Engineer: What sort of surface does this nanobody cover on the head-tail adaptor protein from Actinomadura?

The target sequence is: MGNPVGAVMGLLAATLGPDSLTVIQPGPTDAHGDPAGPDARALVAGCQVQPAGSTENNDSGDTVTTRMRVYAPAYAPVTATSRIEWNTLPWDVEGEPQVWPGPTGAPHHMEFVIVRTTG

The starting nanobody is: EVQLVESGGGVVQPGGSLRLSCVASRIILGLYSVAWYRQTPGNQRDWLATIATNGRTYYADSVKGRFTVSRDNAKNTVYLQMNSLRPEDTALYYCRDEILGYWGQGTLVTVSS

Predicted complex (target, then binder):
């Protein structure tokens, strides 16, 4: 028991599911607002991704917004401004990711919704 | 609490060299994209260089060929080697974790004759 973070991570690292996501943060911009440096990317393994619904936006019938709920390790580096690549597709984070405690009160997992609009 | 600490700043003559260090606590820098920025008074922080998790490096045009970013994962440290320094390189230099958005406190570099 010499590594309390490792012990908690060991329990959670038994994985929430088989999915991996790539978290993307936008790179820096210059004084004119144009891209200057690269986007930052991090892999997050051990996630579970589940359907969370779809809406159709339809004066023309052209667009569908698909939502997926993600269960991720509690320490996943995801923020409300993150973009996500999953299943080879780009997704946006909707709202604030939330960390939920486990039975001991320690962080157990993170939940957030990703959205994709097609049309 | 995540902390990034820059060091290695100082006073140097034009044409000289300095190596800056960025040491992290409570995160493993090798798992994140890490960047260097600089700031002069009254101006925004300017991006200079990034080292990605796969080791690929990127540079702003103003420093390309003169500055080199590198990482030593055993020391949890990212470096900025600055060569051929010019008076316009005088600034406060920061490192940043580009995934989580943590900044260091800055280290001052002064290039003057």
């Amino acid at each position: 028991m010499g590594n309390p973070v490792g012990a908690v991570m060991g329990l959670l690292a038994a994985t929430l599911g088989p999915d991996s996501l790539t978290v993307i943060q936008p790179g820096p911009t210059d004084a004119h607002g144009d891209p200057a440096g690269p986007d930052a990317r991090a892999l997050v393994a051990g996630c579970q991704v589940q359907p969370a619904g779809s809406t159709e936006n339809n004066d023309s019938g052209d667009t569908v917004t698909t939502r997926m709920r993600v269960y991720a390790p509690a320490y996943a580096p995801v923020t409300a401004t993150s973009r996500i690549e999953w299943n080879t597709l780009p997704w946006d984070v909707e709202g604030e990711p939330q960390v939920w405690p486990g039975p001991t009160g320690a962080p157990h997992h993170m939940e957030f919704v990703i959205v994709r609009t097609t049309g | 609490e995540v902390q990034l600490v820059e060091s290695g700043g100082g006073v140097v003559q034009p044409g000289g060299s300095l190596r800056l260090s960025c040491v992290a606590s409570r995160i493993i820098l090798g798992l994140y994209s890490v960047a260097w920025y600089r700031q002069t008074p009254g101006n925004q922080r300017d991006w200079l260089a990034t080292i990605a998790t796969n080791g690929r490096t990127y540079y702003a045009d103003s420093v390309k060929g003169r500055f080199t970013v590198s990482r030593d994962n055993a020391k949890n440290t990212v470096y900025l080697q600055m060569n051929s320094l010019r008076p316009e390189d005088t600034a406060l230099y920061y490192c940043r974790d580009e995934i989580l958005g943590y900044w260091g406190q800055g280290t001052l570099v002064t290039v003057s004759s």

Analyst: It covers a patch of strands flanked by loops rich in proline and alanine, so much of the surface consists of small nonpolar groups and backbone. The structures and their effects on binding are all computed, and none has been checked by experiment. Residues are numbered sequentially along each chain, without an antibody scheme.

At the start, the binder's CDR3 residue I99 rests against target A40, R41, A42 and P77, while binder Y32 and L100 also meet P77. In the binder's framework, Y37 touches target P28, and W47 lies across P28, A36, G37 and P38. Binder T50 and Y58 contact target P38, and binder S33 meets target A40.

Engineer: What happens with I99W in the binder's CDR3?

Analyst: It is predicted to weaken binding greatly, so the starting design stays. Isoleucine sits between the target's A40 to A42 strand and P77, with its backbone hydrogen-bonded to target Q25. With tryptophan, the nanobody has no reliable placement. The large, rigid indole probably does not fit that space.

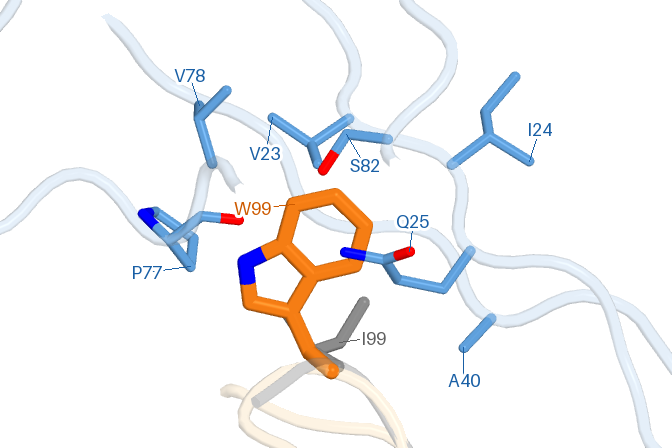
Binder mutation I99W overlaid on the earlier design's pose, with the old side chain in gray, the new one in orange, and target residues including Q25, A40 and P77 in blue. In every panel, a dashed line is a polar contact in that particular model; some don't hold up in repeat predictions, and the text doesn't count them.

Engineer: And Y58G, in CDR2?

Analyst: That candidate scores far below the starting design and is dropped. The tyrosine lies against target P38, and aromatic rings generally pair well with proline rings. Glycine removes the side chain and loosens the backbone, either of which could explain why the modeled complex becomes uncertain.

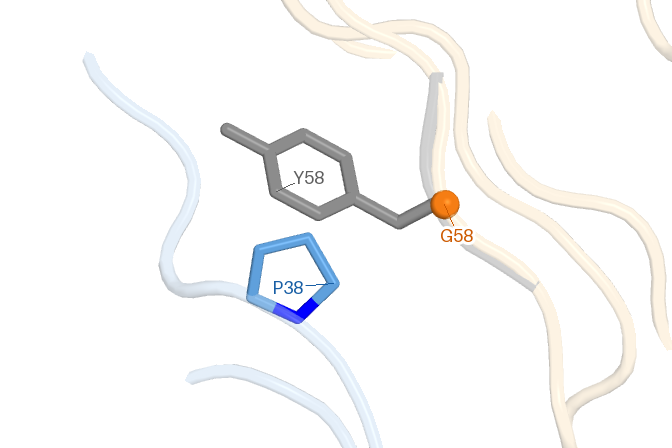
Binder mutation Y58G overlaid on the earlier design's pose, with target P38.

Engineer: How does I99L fare?

Analyst: It is predicted to strengthen binding and becomes the best design so far. Leucine keeps the contacts with target A40, R41, A42 and P77. The backbone hydrogen bond to target Q25 disappears, while binder T53 in CDR2 gains one to the backbone of target R41. Leucine is the same size as isoleucine but branches farther from the backbone, which may let the nanobody settle differently against the strand.

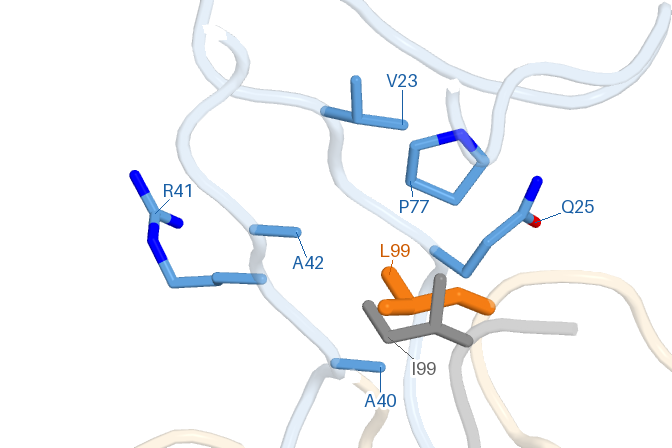
Binder mutation I99L with target Q25, A40, R41, A42 and P77.

Engineer: With L99 in place, what does the neighboring mutation L100F do?

Analyst: It is computed to be strongly unfavorable, and L100 stays. Leucine touches target P77, whereas the phenylalanine candidate finds no dependable binding position. An aromatic ring can suit proline, but its flat, stiff shape may be hard to accommodate in these surroundings.

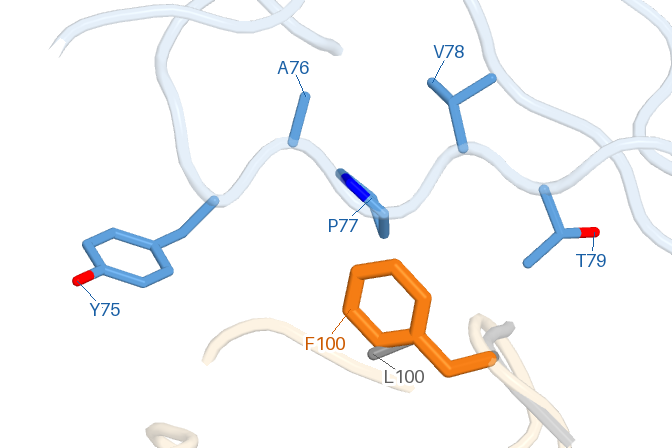
Binder mutation L100F overlaid on the earlier design's pose, with target Y75 through T79.

Engineer: What about Y32Q in CDR1?

Analyst: It scores above the best design so far and is carried forward with L99. Just before the mutation, binder Y32 touches target P77 and hydrogen-bonds to the backbone of target Y75. The smaller, polar glutamine makes no persistent contact with the target, so the contacts do not explain the gain.

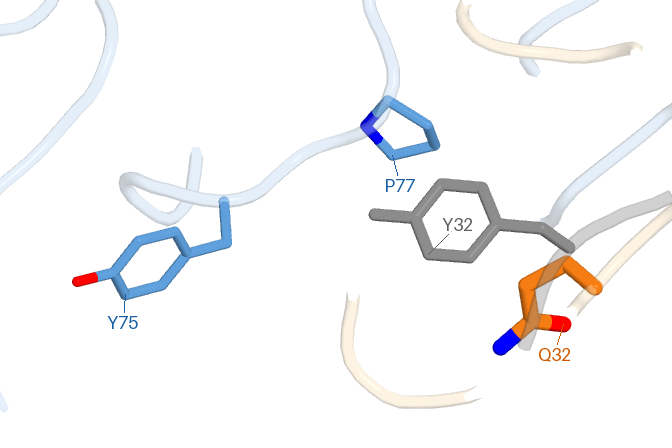
Binder mutation Y32Q with target Y75 and P77.

Engineer: Back in CDR3, what is the prediction for E98I?

Analyst: The mutation is predicted to be very harmful and is not kept. Glutamate only grazes target Q25 and A40, yet with isoleucine the binding arrangement becomes unclear. Such light contact does not account for so large a loss. The glutamate may support the shape of CDR3 in a way that a branched hydrophobic residue cannot.

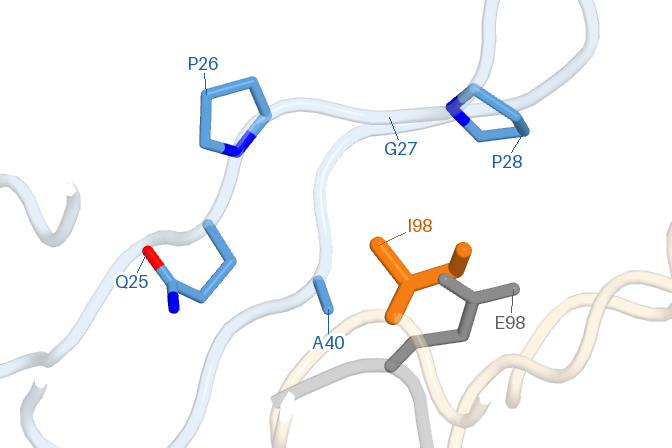
Binder mutation E98I with target Q25, P28 and A40.

Engineer: How does L99E compare?

Analyst: It falls far below the best design so far, so leucine remains. L99 lies against target A40, R41, A42 and P77, and the glutamate candidate cannot be placed with confidence. Target R41 might look like a partner for a negative charge, but the neighboring alanines and proline are nonpolar. Burying a carboxylate among them probably costs more in lost hydration than it returns.

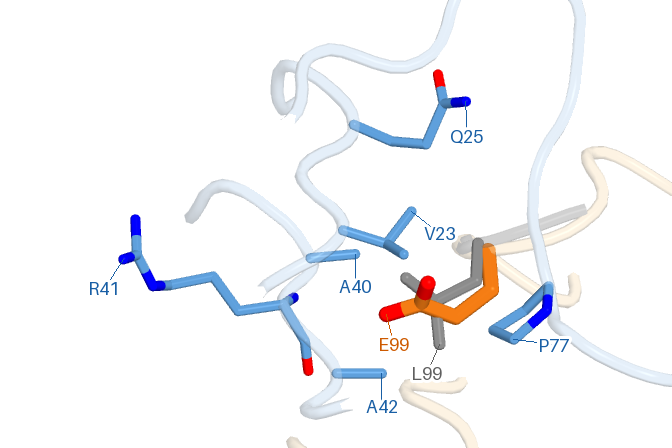
Binder mutation L99E overlaid on the earlier design's pose, with target A40, R41, A42 and P77.

Engineer: And L99Y at the same position?

Analyst: Tyrosine is predicted to weaken binding sharply and is set aside. Leucine's fit between the target strand and P77 gives way to a poorly defined complex. As with the earlier tryptophan, a likely reason is that the aromatic side chain is too long and rigid for the site.

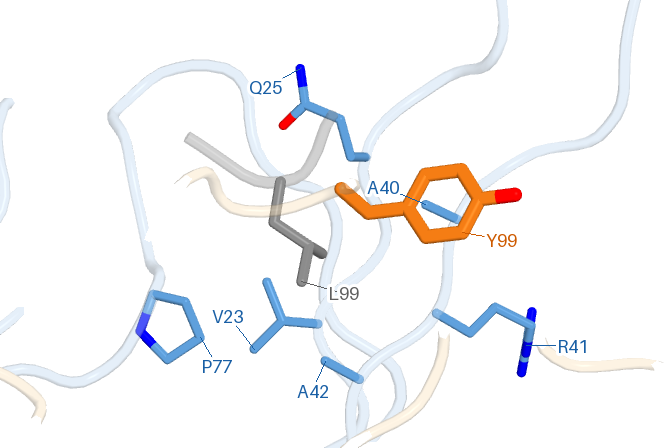
Binder mutation L99Y with target V23, Q25, A40, R41, A42 and P77.

Engineer: What does E98N do?

Analyst: It is computed to be highly unfavorable, and E98 is retained. The glutamate's faint contact with target Q25 and A40 is again replaced by an uncertain placement. Asparagine is polar, so polarity alone seems insufficient here. Glutamate's charge or length may matter, but both replacements change the two together.

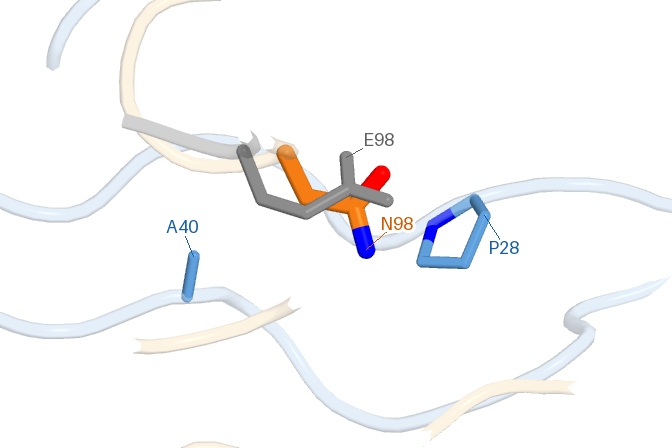
Binder mutation E98N with target P28 and A40.

Engineer: What about L99W, now that the binder carries Q32?

Analyst: This candidate scores far below the best design so far, and L99 stays. No trustworthy arrangement replaces leucine's contacts with target A40, R41, A42 and P77. Tryptophan fares badly with either tyrosine or glutamine at binder position 32, which supports the idea of a local size limit.

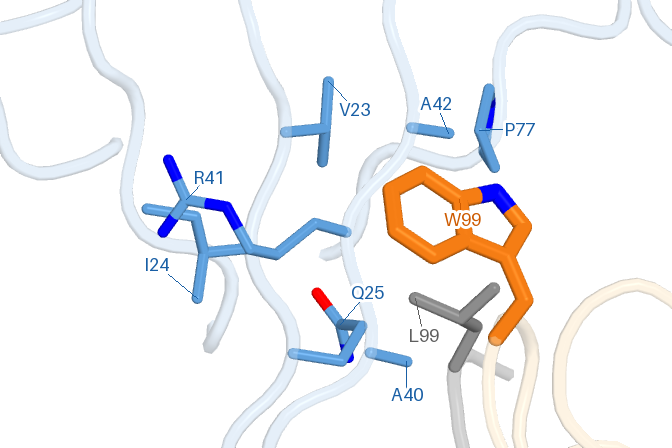
Binder mutation L99W with target V23, Q25, A40, R41, A42 and P77.

Engineer: In CDR2, how does Y58I turn out?

Analyst: It is predicted to be severely harmful, so tyrosine is kept. Y58 covers target P38, but with isoleucine the nanobody's position is left in doubt. Hydrophobic character is apparently not enough, and a short, branched side chain may lack the reach or the broad face to cover the proline.

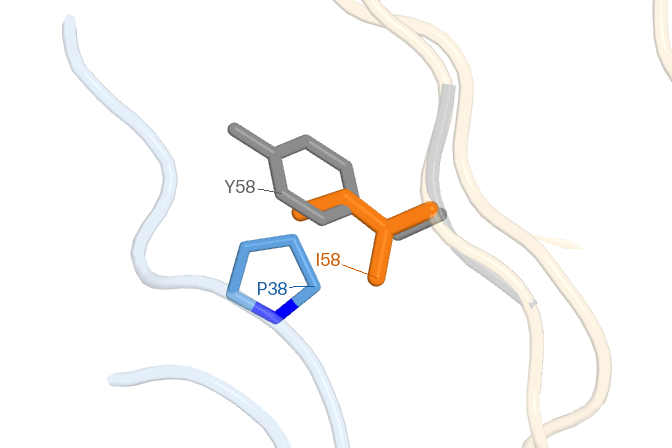
Binder mutation Y58I overlaid on the earlier design's pose, with target P38.

Engineer: What is the effect of L100R in CDR3?

Analyst: It is predicted to be helpful, and R100 joins Q32 and L99 in the best design so far. Arginine preserves leucine's contact with target P77 and adds a hydrogen bond to the backbone of target Y75. Its hydrocarbon stem can lie along a proline while its guanidinium tip donates to a backbone carbonyl, a plausible reason it suits this loop.

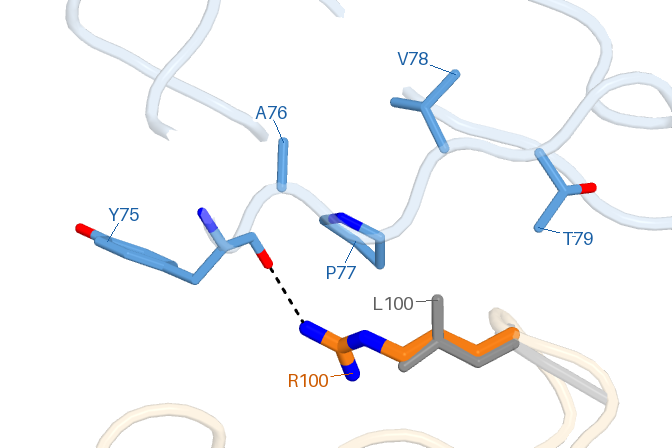
Binder mutation L100R with target Y75 through T79.

Engineer: And R100K?

Analyst: Lysine is predicted to weaken binding, so arginine stays. It still touches target P77, but the hydrogen bond to the Y75 backbone is gone. Since both side chains are positive, the difference points to arginine's reach and hydrogen-bonding geometry more than to its charge.

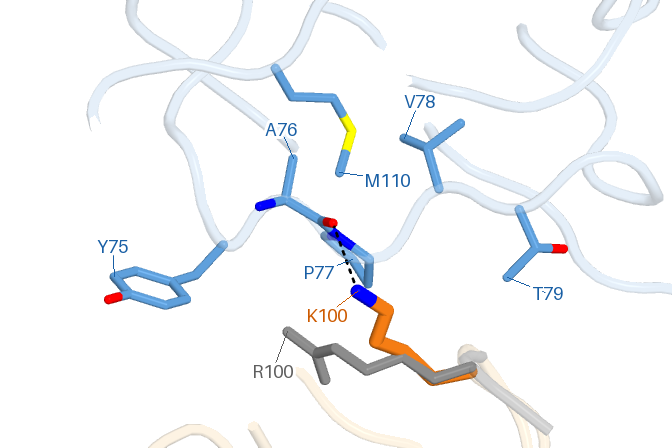
Binder mutation R100K with target Y75 through T79 and M110.

Engineer: How about R100F?

Analyst: It is computed to be unfavorable and is not adopted. Phenylalanine contacts target P77, but its ring cannot replace the hydrogen bond to Y75. Next door, binder L99 gains a backbone hydrogen bond to target Q25 and loses touch with P77, suggesting that CDR3 shifts. Unlike the earlier phenylalanine candidate, which carries Y32, this one has a defined placement, so how well the ring is accommodated seems to depend on the rest of the binder.

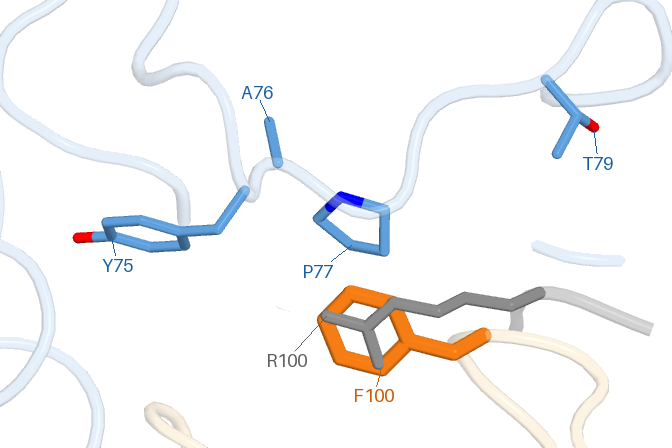
Binder mutation R100F with target Y75, A76, P77 and T79.

Engineer: What happens with L29I in CDR1?

Analyst: It is predicted to be harmless but brings no clear gain, so L29 remains. Both isomers rest against target Y75, which suggests that this contact tolerates either branching pattern. Binder L99 also picks up a contact with target V23, without evident benefit.

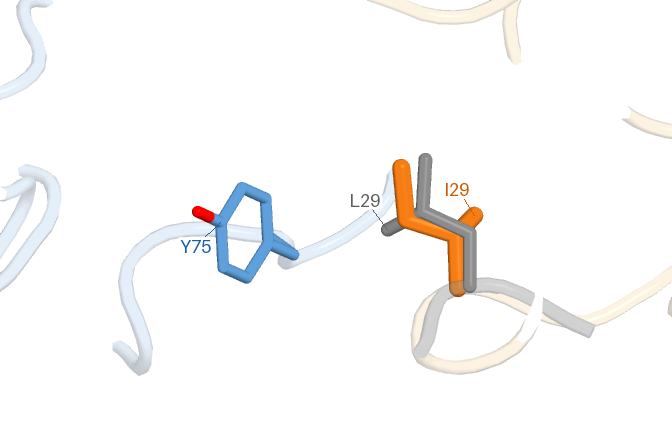
Binder mutation L29I with target Y75.

Engineer: And Y58W in CDR2?

Analyst: It scores about level with the best design so far, which keeps Y58. Tryptophan covers target P38 as tyrosine does. Elsewhere, binder L99 gains contact with target V23, and binder T53 loses its hydrogen bond to the backbone of target R41. Set beside glycine and isoleucine, this result suggests that an aromatic face is what counts at this position.

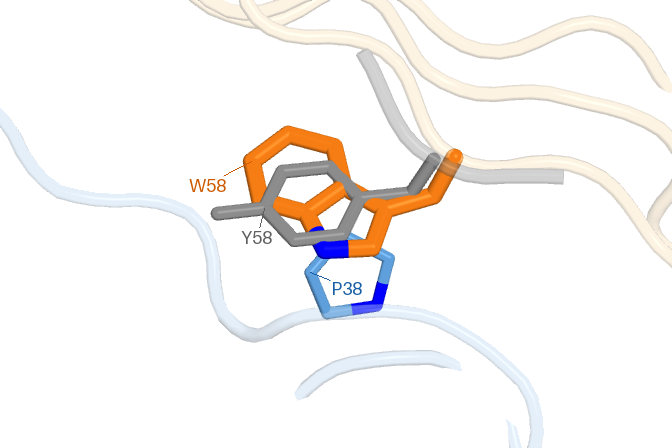
Binder mutation Y58W with target P38.

Engineer: Which design comes out best overall?

Analyst: The one carrying Y32Q, I99L and L100R. It scores far above the starting nanobody, although confidence in its predicted interface is only moderate.

Its sequence is: EVQLVESGGGVVQPGGSLRLSCVASRIILGLQSVAWYRQTPGNQRDWLATIATNGRTYYADSVKGRFTVSRDNAKNTVYLQMNSLRPEDTALYYCRDELRGYWGQGTLVTVSS

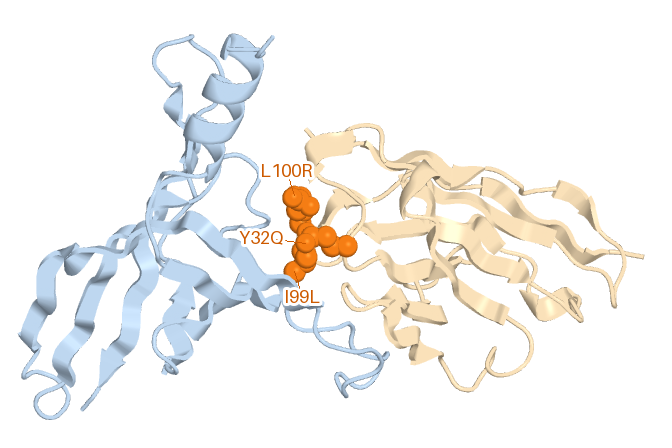
The whole final complex, with the target in pale blue, the binder in pale orange, and the changed side chains Q32, L99 and R100 as orange spheres.

Engineer: So what does this target want from a binder?

Analyst: The predictions favor aromatic side chains over the target's P28 and P38. Binder Y37 and W47 provide part of that cover, though no candidate varies them, and position 58 accepts tyrosine or tryptophan. At binder position 99 they favor a medium-sized aliphatic residue, with leucine ahead of isoleucine, between the target's A40 to A42 strand and P77.

The hydrogen bonds in the best design go to the target's backbone: binder T53 reaches R41, and binder R100 reaches Y75 while lying along P77. Binder I28 and L29 add nonpolar contact with target Y75. The predictions also favor Q32 and E98 in the binder, for reasons the contacts leave open.

They argue against aromatic bulk or a negative charge at binder position 99, glycine or isoleucine at 58, isoleucine or asparagine at 98, and lysine or phenylalanine in place of the arginine at 100.